# Editing an antibody against a bAvd-like domain-containing protein

Our target is a bAvd-like domain-containing protein: MENEIPLFGHWYEFVKWLLDKTEKFPRKARFTFSNRIDNLVLDIMEWIVDARYSKKKKESLRRIDLGISRLRIHLRLCHDKRYLDNKGYEFASKQIIEAGKMVGGWRKQQGW

Our starting antibody, numbered sequentially along each chain: VH: DVQLQESGPSLVKPSQTLSLTCSVTGDSITRQFWSWIRKFPGNRLEYMGFVSPSGYTLYNPSLKSRISITRDTSKNQYYLDLNSVTTEDTATYYCANSGLDYWGQGTLVTVSA VL: DIVLTQSPATLSVTPGNSVSLSCRASQSVLGAVHWYQQKSHESPRLLIKYERLRASGIPSRFSGSGSGTDFTLSINSVETEDFGMYFCQQLDTWPYTFGGGTKLEIK

Folding the sequences together gives this model.
Amino acid sequence: MENEIPLFGHWYEFVKWLLDKTEKFPRKARFTFSNRIDNLVLDIMEWIVDARYSKKKKESLRRIDLGISRLRIHLRLCHDKRYLDNKGYEFASKQIIEAGKMVGGWRKQQGW
Amino acid sequence: DVQLQESGPSLVKPSQTLSLTCSVTGDSITRQFWSWIRKFPGNRLEYMGFVSPSGYTLYNPSLKSRISITRDTSKNQYYLDLNSVTTEDTATYYCANSGLDYWGQGTLVTVSA
Amino acid sequence: DIVLTQSPATLSVTPGNSVSLSCRASQSVLGAVHWYQQKSHESPRLLIKYERLRASGIPSRFSGSGSGTDFTLSINSVETEDFGMYFCQQLDTWPYTFGGGTKLEIK
Repeated sequence: MENEIPLFGHWYEFVKWLLDKTEKFPRKARFTFSNRIDNLVLDIMEWIVDARYSKKKKESLRRIDLGISRLRIHLRLCHDKRYLDNKGYEFASKQIIEAGKMVGGWRKQQGW
Repeated sequence: DVQLQESGPSLVKPSQTLSLTCSVTGDSITRQFWSWIRKFPGNRLEYMGFVSPSGYTLYNPSLKSRISITRDTSKNQYYLDLNSVTTEDTATYYCANSGLDYWGQGTLVTVSA
Repeated sequence: DIVLTQSPATLSVTPGNSVSLSCRASQSVLGAVHWYQQKSHESPRLLIKYERLRASGIPSRFSGSGSGTDFTLSINSVETEDFGMYFCQQLDTWPYTFGGGTKLEIK
């Protein structure tokens, strides 16, 4: 209960920030990186909602963990391509780790 | 700048509870994750657990039945309790912030009869 | 648990030369790796965060690189104050784990 509310708020604020960043990527990257990243972070937000209301919380939490790992790959590539500068990559990496900590706390609450 | 300082006993007898305090200045303990980490003789580091901004905790499975991390937001302190210690719990104990860029000085706790 | 294997255990180097320290993960950690320096009687000092970013105040002779399982800390032109222990840490998968360390000593 406590972990699901903080996770949603944390992810919501991160998504707002990240969508602003991907919107400013070069036009060439919008059909690759921006589109992929935007869809993924919105999917993760929907999986957080699903975990809150679903009897299948374990599967939703697993999807969130996997989605975070996929997002980390995309963000690393964006940093290599200089679409994210050092400060942006650091901020995003911190938000992802903190989200992972919150998922871990949620799993503990469920007995996993 | 965040500052952390560990305090507590340097000697604990086997089967007792090891209790440590981390005093934090420069930030509210409700705004970060806060950790306990220990270093054994022989340079092995172990991440023991953390407390979240909202107050929930997560513990290393190797310690889950013996460890408790709590906090007192009015004193801006958080605590480690490690129950039923043995000589294998002899280590230097550190508190640290979320980014692991600020660490306390560490306190050596020896578990000896 | 993800095991981080650091090699070599001890690395002897003449000041002015360059070195690379290895950290290998038992499974992919996707760049969620930090590096620390620890000198005798001191707390660990964060050197490199997220595999590639220098922490605040860290000299440019320190750099990090790597991929999913294989990570490297490089020190160009080692200085006498660089001798000590170096640890890697993964923050990808709970529980978070540290490597066994590499001791950097004067040759």

Every structure and outcome here is a computational prediction, unconfirmed by experiment.

## Heavy F to L at position 33, light K to D at position 49, light R to Y at position 52

These edits yield a binder predicted to grip far less firmly than the baseline, our starting design. Heavy F33 originally rests against target E98, K101 and M102, while light K49 and R52 form salt bridges with target E90 and D80. The variant cannot be placed reliably, but removing both positive charges, and putting an acid near another acid, plausibly hurts.

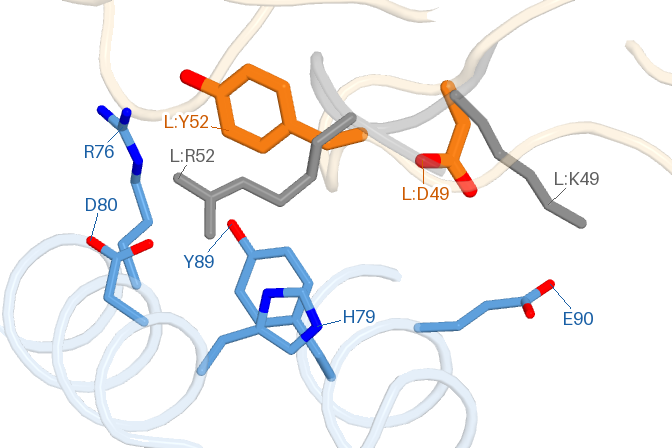
Light R to Y at position 52 and K to D at position 49, overlaid on the earlier pose near target D80 and E90, with old side chains gray, new ones orange and target residues blue. Each close-up shows one of several predicted models, with close polar atoms joined by dashes; the text follows the consensus of the predictions, so the two can differ.

## Heavy F to T at position 33, heavy Y to W at position 56, light R to H at position 52

Relative to the baseline, this variant is predicted to bind worse. Heavy T33 only grazes the target, and heavy W56 lacks tyrosine's hydrogen bonds to the backbone of target K101 and M102. Light H52 still hydrogen-bonds to target H79 but loses the D80 bridge. Any of these could contribute.

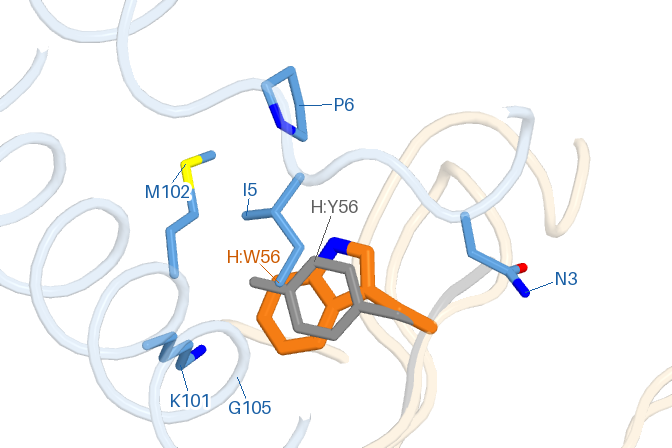
Heavy Y to W at position 56, near target I5, K101 and M102.

## Light L to Y at position 53

The thing to know about this edit is that it greatly weakens the predicted interaction. Leucine nestles against target N86, Y89 and E90. With tyrosine, no dependable pose emerges, perhaps because the ring needs too much room.

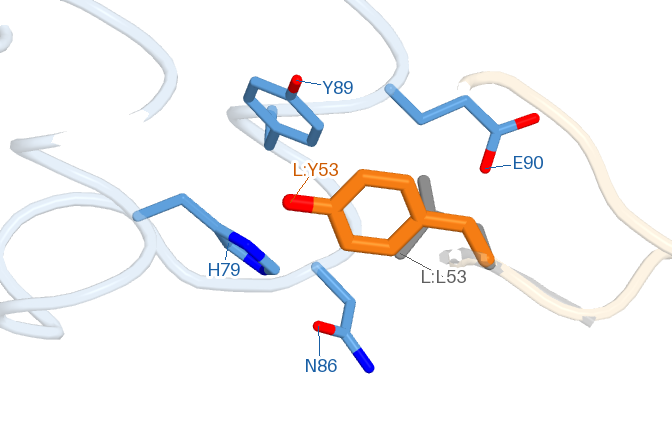
Light L to Y at position 53, overlaid on the earlier pose near target N86, Y89 and E90.

## Heavy G to D at position 99, light L to I at position 30

This variant's modelled grip is tighter than before. Where glycine makes no lasting contact, heavy D99 forms a salt bridge with target K94. Light I30 keeps target R72 and I73 but lets go of S69. The new charge pair is a tempting explanation, though we cannot separate the edits. Both enter the baseline.

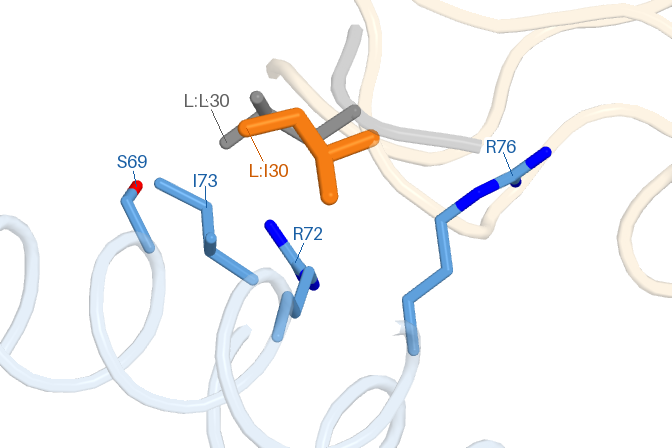
Light L to I at position 30, near target S69, R72 and I73.

## Light L to M at position 53

The predicted effect on binding is negative. Methionine still touches target N86 and Y89 but misses E90, and heavy Y56 loses a hydrogen bond. Shape seems to matter here beyond simple hydrophobicity.

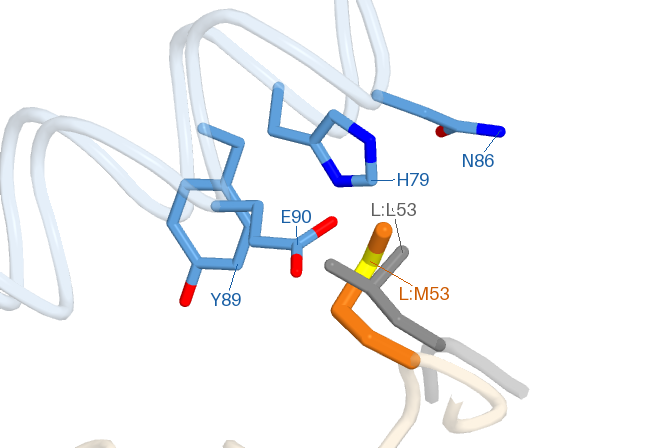
Light L to M at position 53, near target N86, Y89 and E90.

## Heavy L to F at position 58, heavy D to A at position 99

Our screen predicts that this pair weakens binding sharply. Alanine gives up the bridge to target K94. Phenylalanine trades target G104 and K108 for M102 and G105, while heavy Y56 loses its backbone hydrogen bonds. The lost charge and the added bulk are both suspects.

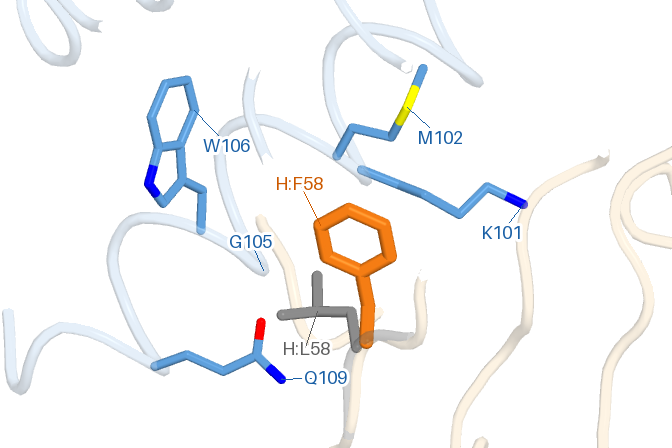
Heavy L to F at position 58 near target M102 and G105, with the old binder overlaid on the new pose.

## Heavy L to M at position 58, heavy S to V at position 98, light L to I at position 53

This step yields a much weaker predicted grip than the baseline's. Heavy M58 and light I53 keep their predecessors' partners, and heavy V98 leans on target K101. Heavy D99 sits less snugly against target K94, but the contacts hardly explain so large a drop.

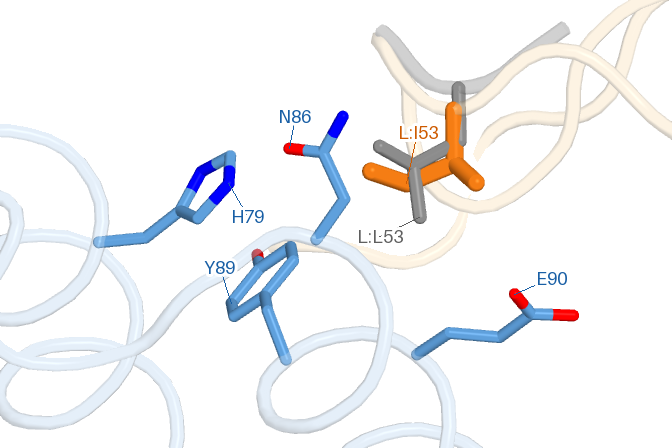
Light L to I at position 53, near target N86, Y89 and E90.

## Heavy S to T at position 54, heavy Y to R at position 56, light Y to R at position 50

Relative to the baseline, this combination is expected to bind far worse, and its placement is uncertain. We remove two rings: heavy Y56, against target N3, M102 and G105, and light Y50, against target E90, S93 and I97. Flexible, charged arginines may cover those surfaces poorly.

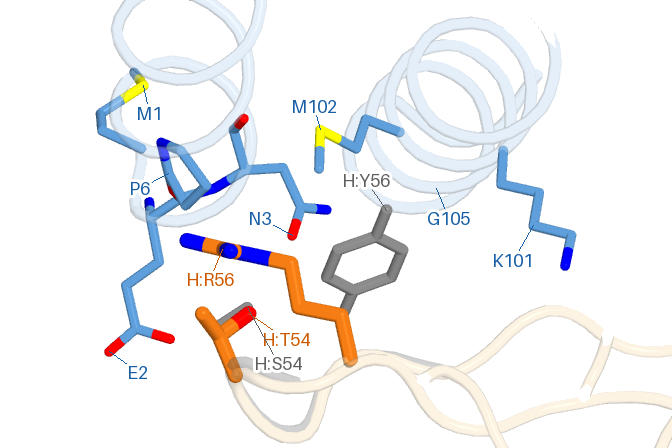
Heavy Y to R at position 56 and S to T at position 54, overlaid on the earlier pose near target N3, P6 and M102.

## Heavy S to N at position 54

This edit leaves the predicted interaction about the same. Serine only brushes target N3 and P6, whereas asparagine hydrogen-bonds to the first and rests on the second. Heavy Y56 loses its backbone hydrogen bonds, perhaps cancelling the gain. We keep serine.

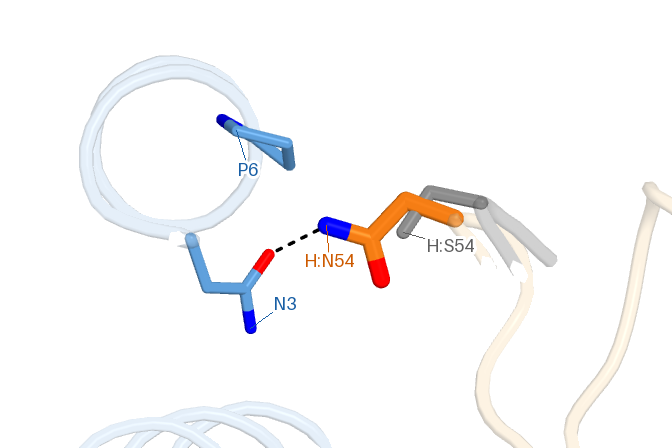
Heavy S to N at position 54, near target N3 and P6.

## Light R to S at position 52, light Y to L at position 96

The modelled grip is far looser than before. Serine abandons arginine's contacts with target R76, H79, D80 and Y89, presumably for lack of reach and charge. Light L96 scarcely meets tyrosine's partner, target K101, and heavy T57 loses its hydrogen bonds to target K108.

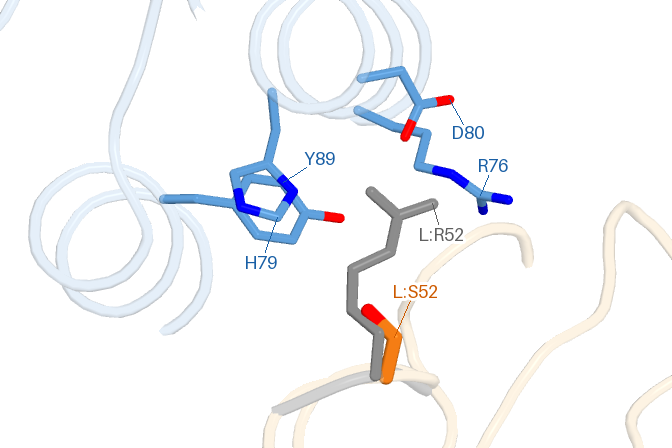
Light R to S at position 52, near target R76, H79, D80 and Y89.

## Heavy Y to H at position 59

The predicted effect is roughly neutral. Either ring just skims target K108, so this position seems peripheral, although heavy Y56 and T57 each shed a hydrogen bond. The baseline stands.

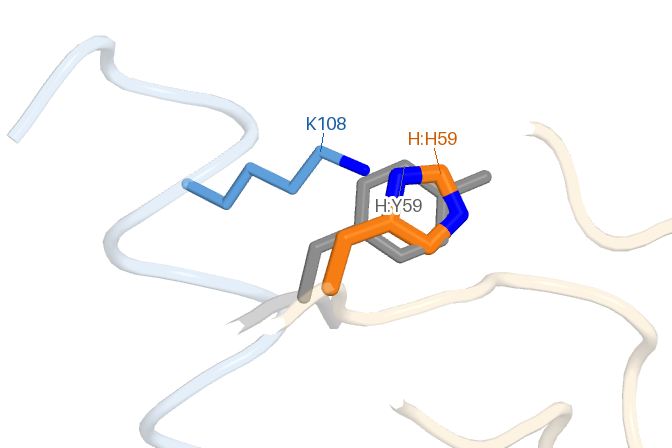
Heavy Y to H at position 59, near target K108.

## Heavy L to I at position 58, light G to F at position 31, light Y to L at position 96

Our screen predicts stronger binding. Light F31 lays a ring against target R76, which glycine hardly reaches, and aromatic rings generally suit arginine. Heavy I58 shifts from target G104 and K108 to G105, and light L96 contacts target K101.

Credit is shared, and all three edits join the baseline. Since light L96 is tolerated here, its earlier partner, serine at light 52, looks the likelier cause of that pair's decline.

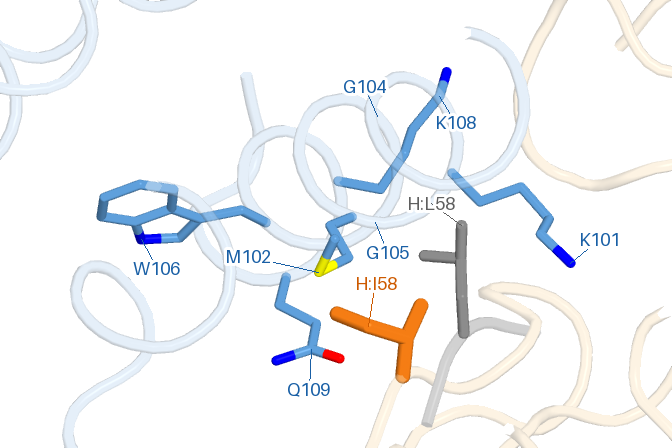
Heavy L to I at position 58, near target G104, G105 and K108.

## Heavy I to S at position 58, light L to V at position 96

These edits yield a binder predicted to grip about as firmly as the baseline. Serine largely withdraws from target G105, while valine keeps target K101. New hydrogen bonds from heavy Y56 and T57 may compensate. We retain neither edit.

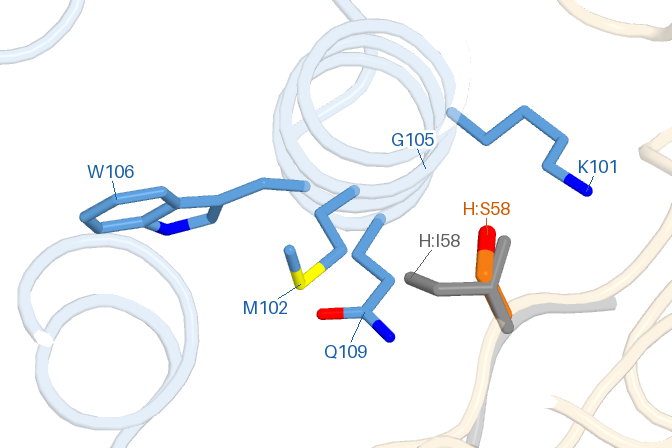
Heavy I to S at position 58, near target K101 and G105.

## Heavy F to Y at position 50, heavy Y to S at position 56, light K to D at position 49

Relative to the baseline, this variant is predicted to bind much worse, with no trustworthy pose. We alter the ring against target K101, remove the one covering target N3, P6 and M102, and again reverse the charge facing target E90. The last two look especially costly, though neither is isolated.

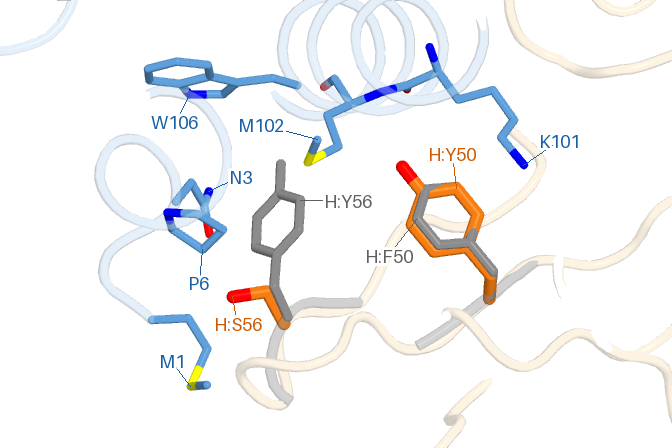
Heavy Y to S at position 56 and F to Y at position 50, overlaid on the earlier pose near target P6, K101 and M102.

## Light L to I at position 53, light L to H at position 96

This pair greatly weakens the predicted interaction. Isoleucine loses target N86, while histidine keeps target K101. Light A32 and W94 also slip off target R72 and G105. Isoleucine's different branching may fit poorly, but we never see that edit alone.

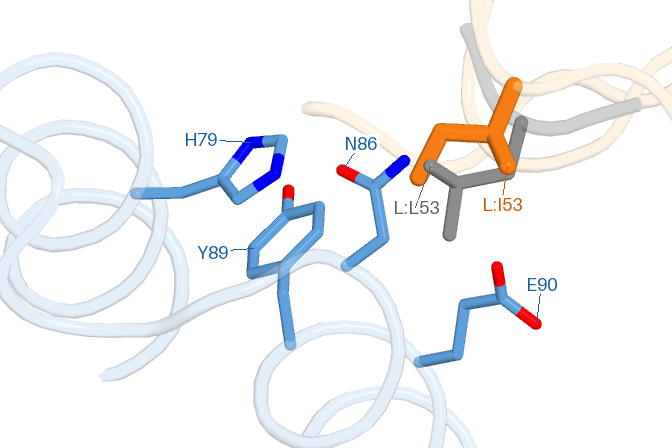
Light L to I at position 53, near target N86, Y89 and E90.

## Heavy Y to H at position 56, light V to E at position 29, light I to D at position 30

The predicted grip is much looser than before, and the pose is unresolved. We shrink the heavy 56 ring and add two acids near target R72. That sounds complementary, but light I30 also covers target I73, where a charge is probably unwelcome.

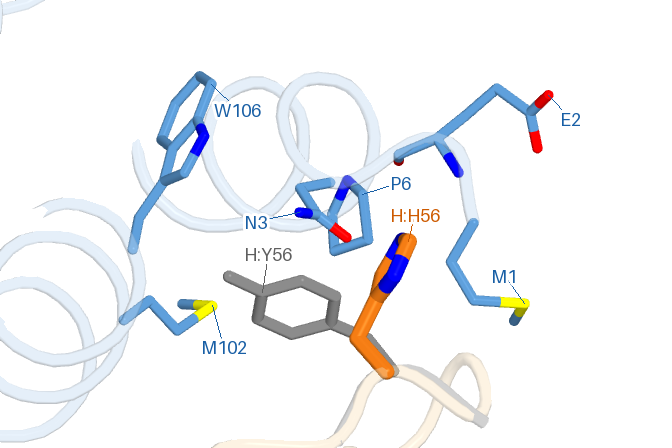
Heavy Y to H at position 56, overlaid on the earlier pose near target N3, P6 and M102.

## Heavy S to T at position 52

The predicted effect is positive. Serine has no stable partner, whereas threonine reaches target P6, and heavy I58 gains target M102. The extra methyl group plausibly fills a small gap beside proline's nonpolar ring. This becomes the baseline.

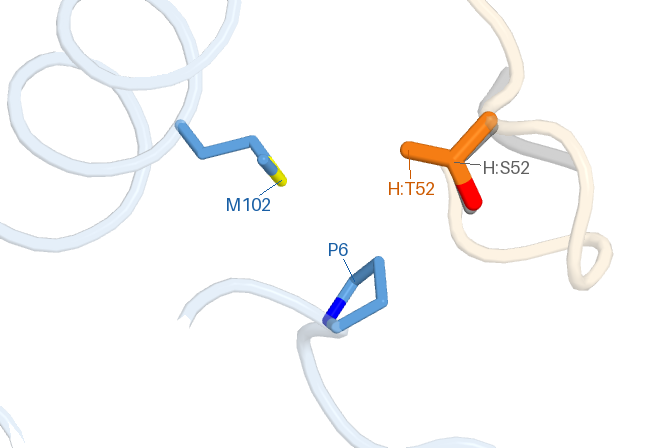
Heavy S to T at position 52, near target P6 and M102.

## Heavy I to L at position 58, light F to G at position 31, light T to S at position 93

Our screen predicts weaker binding. Glycine surrenders the ring against target R76, and leucine exchanges target M102 for Q109. Neither residue at light 93 makes lasting contact, so the two reversions seem the likelier causes. The baseline stays.

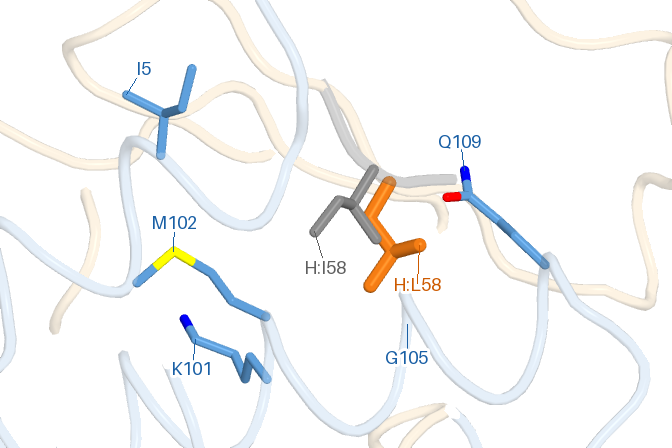
Heavy I to L at position 58, near target M102, G105 and Q109.

## The design and its target

Our best design carries heavy T52, I58 and D99 with light I30, F31 and L96. It has a confidently modelled interface and is predicted to bind far better than the start.

Its sequence is: VH: DVQLQESGPSLVKPSQTLSLTCSVTGDSITRQFWSWIRKFPGNRLEYMGFVTPSGYTIYNPSLKSRISITRDTSKNQYYLDLNSVTTEDTATYYCANSDLDYWGQGTLVTVSA VL: DIVLTQSPATLSVTPGNSVSLSCRASQSVIFAVHWYQQKSHESPRLLIKYERLRASGIPSRFSGSGSGTDFTLSINSVETEDFGMYFCQQLDTWPLTFGGGTKLEIK

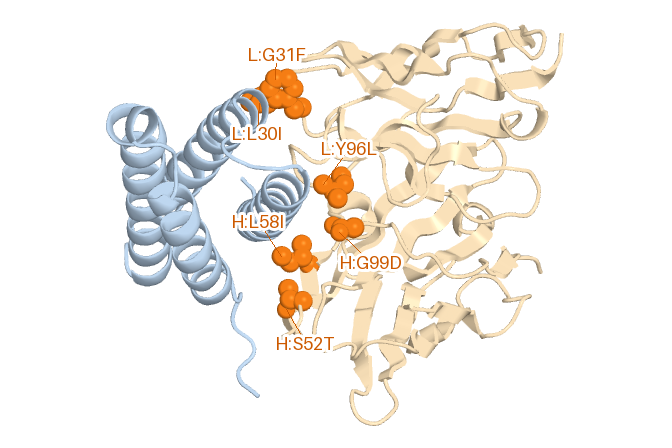
The final complex, with the target pale blue, the binder pale orange and changed side chains as orange spheres.

So what does this target want? The predictions favor complementary charges along its helices: light K49 and R52 for target E90 and D80, and heavy D99 for target K94. Light E51 and D92, never varied, pair with target R76 and R72.

They also favor fitted nonpolar contacts: leucine at light 53, a branched hydrophobe at light 30, and threonine at heavy 52. Rings appear useful at heavy 33 and 56 and light 31 and 50, though that evidence comes from combined edits. Heavy 54 and 59 tolerate the single edits we try, and heavy 58 and light 96 can accept smaller side chains.

The predictions discourage breaking those salt bridges, stripping the rings, placing a charge against target I73, or replacing light L53, even with a close relative.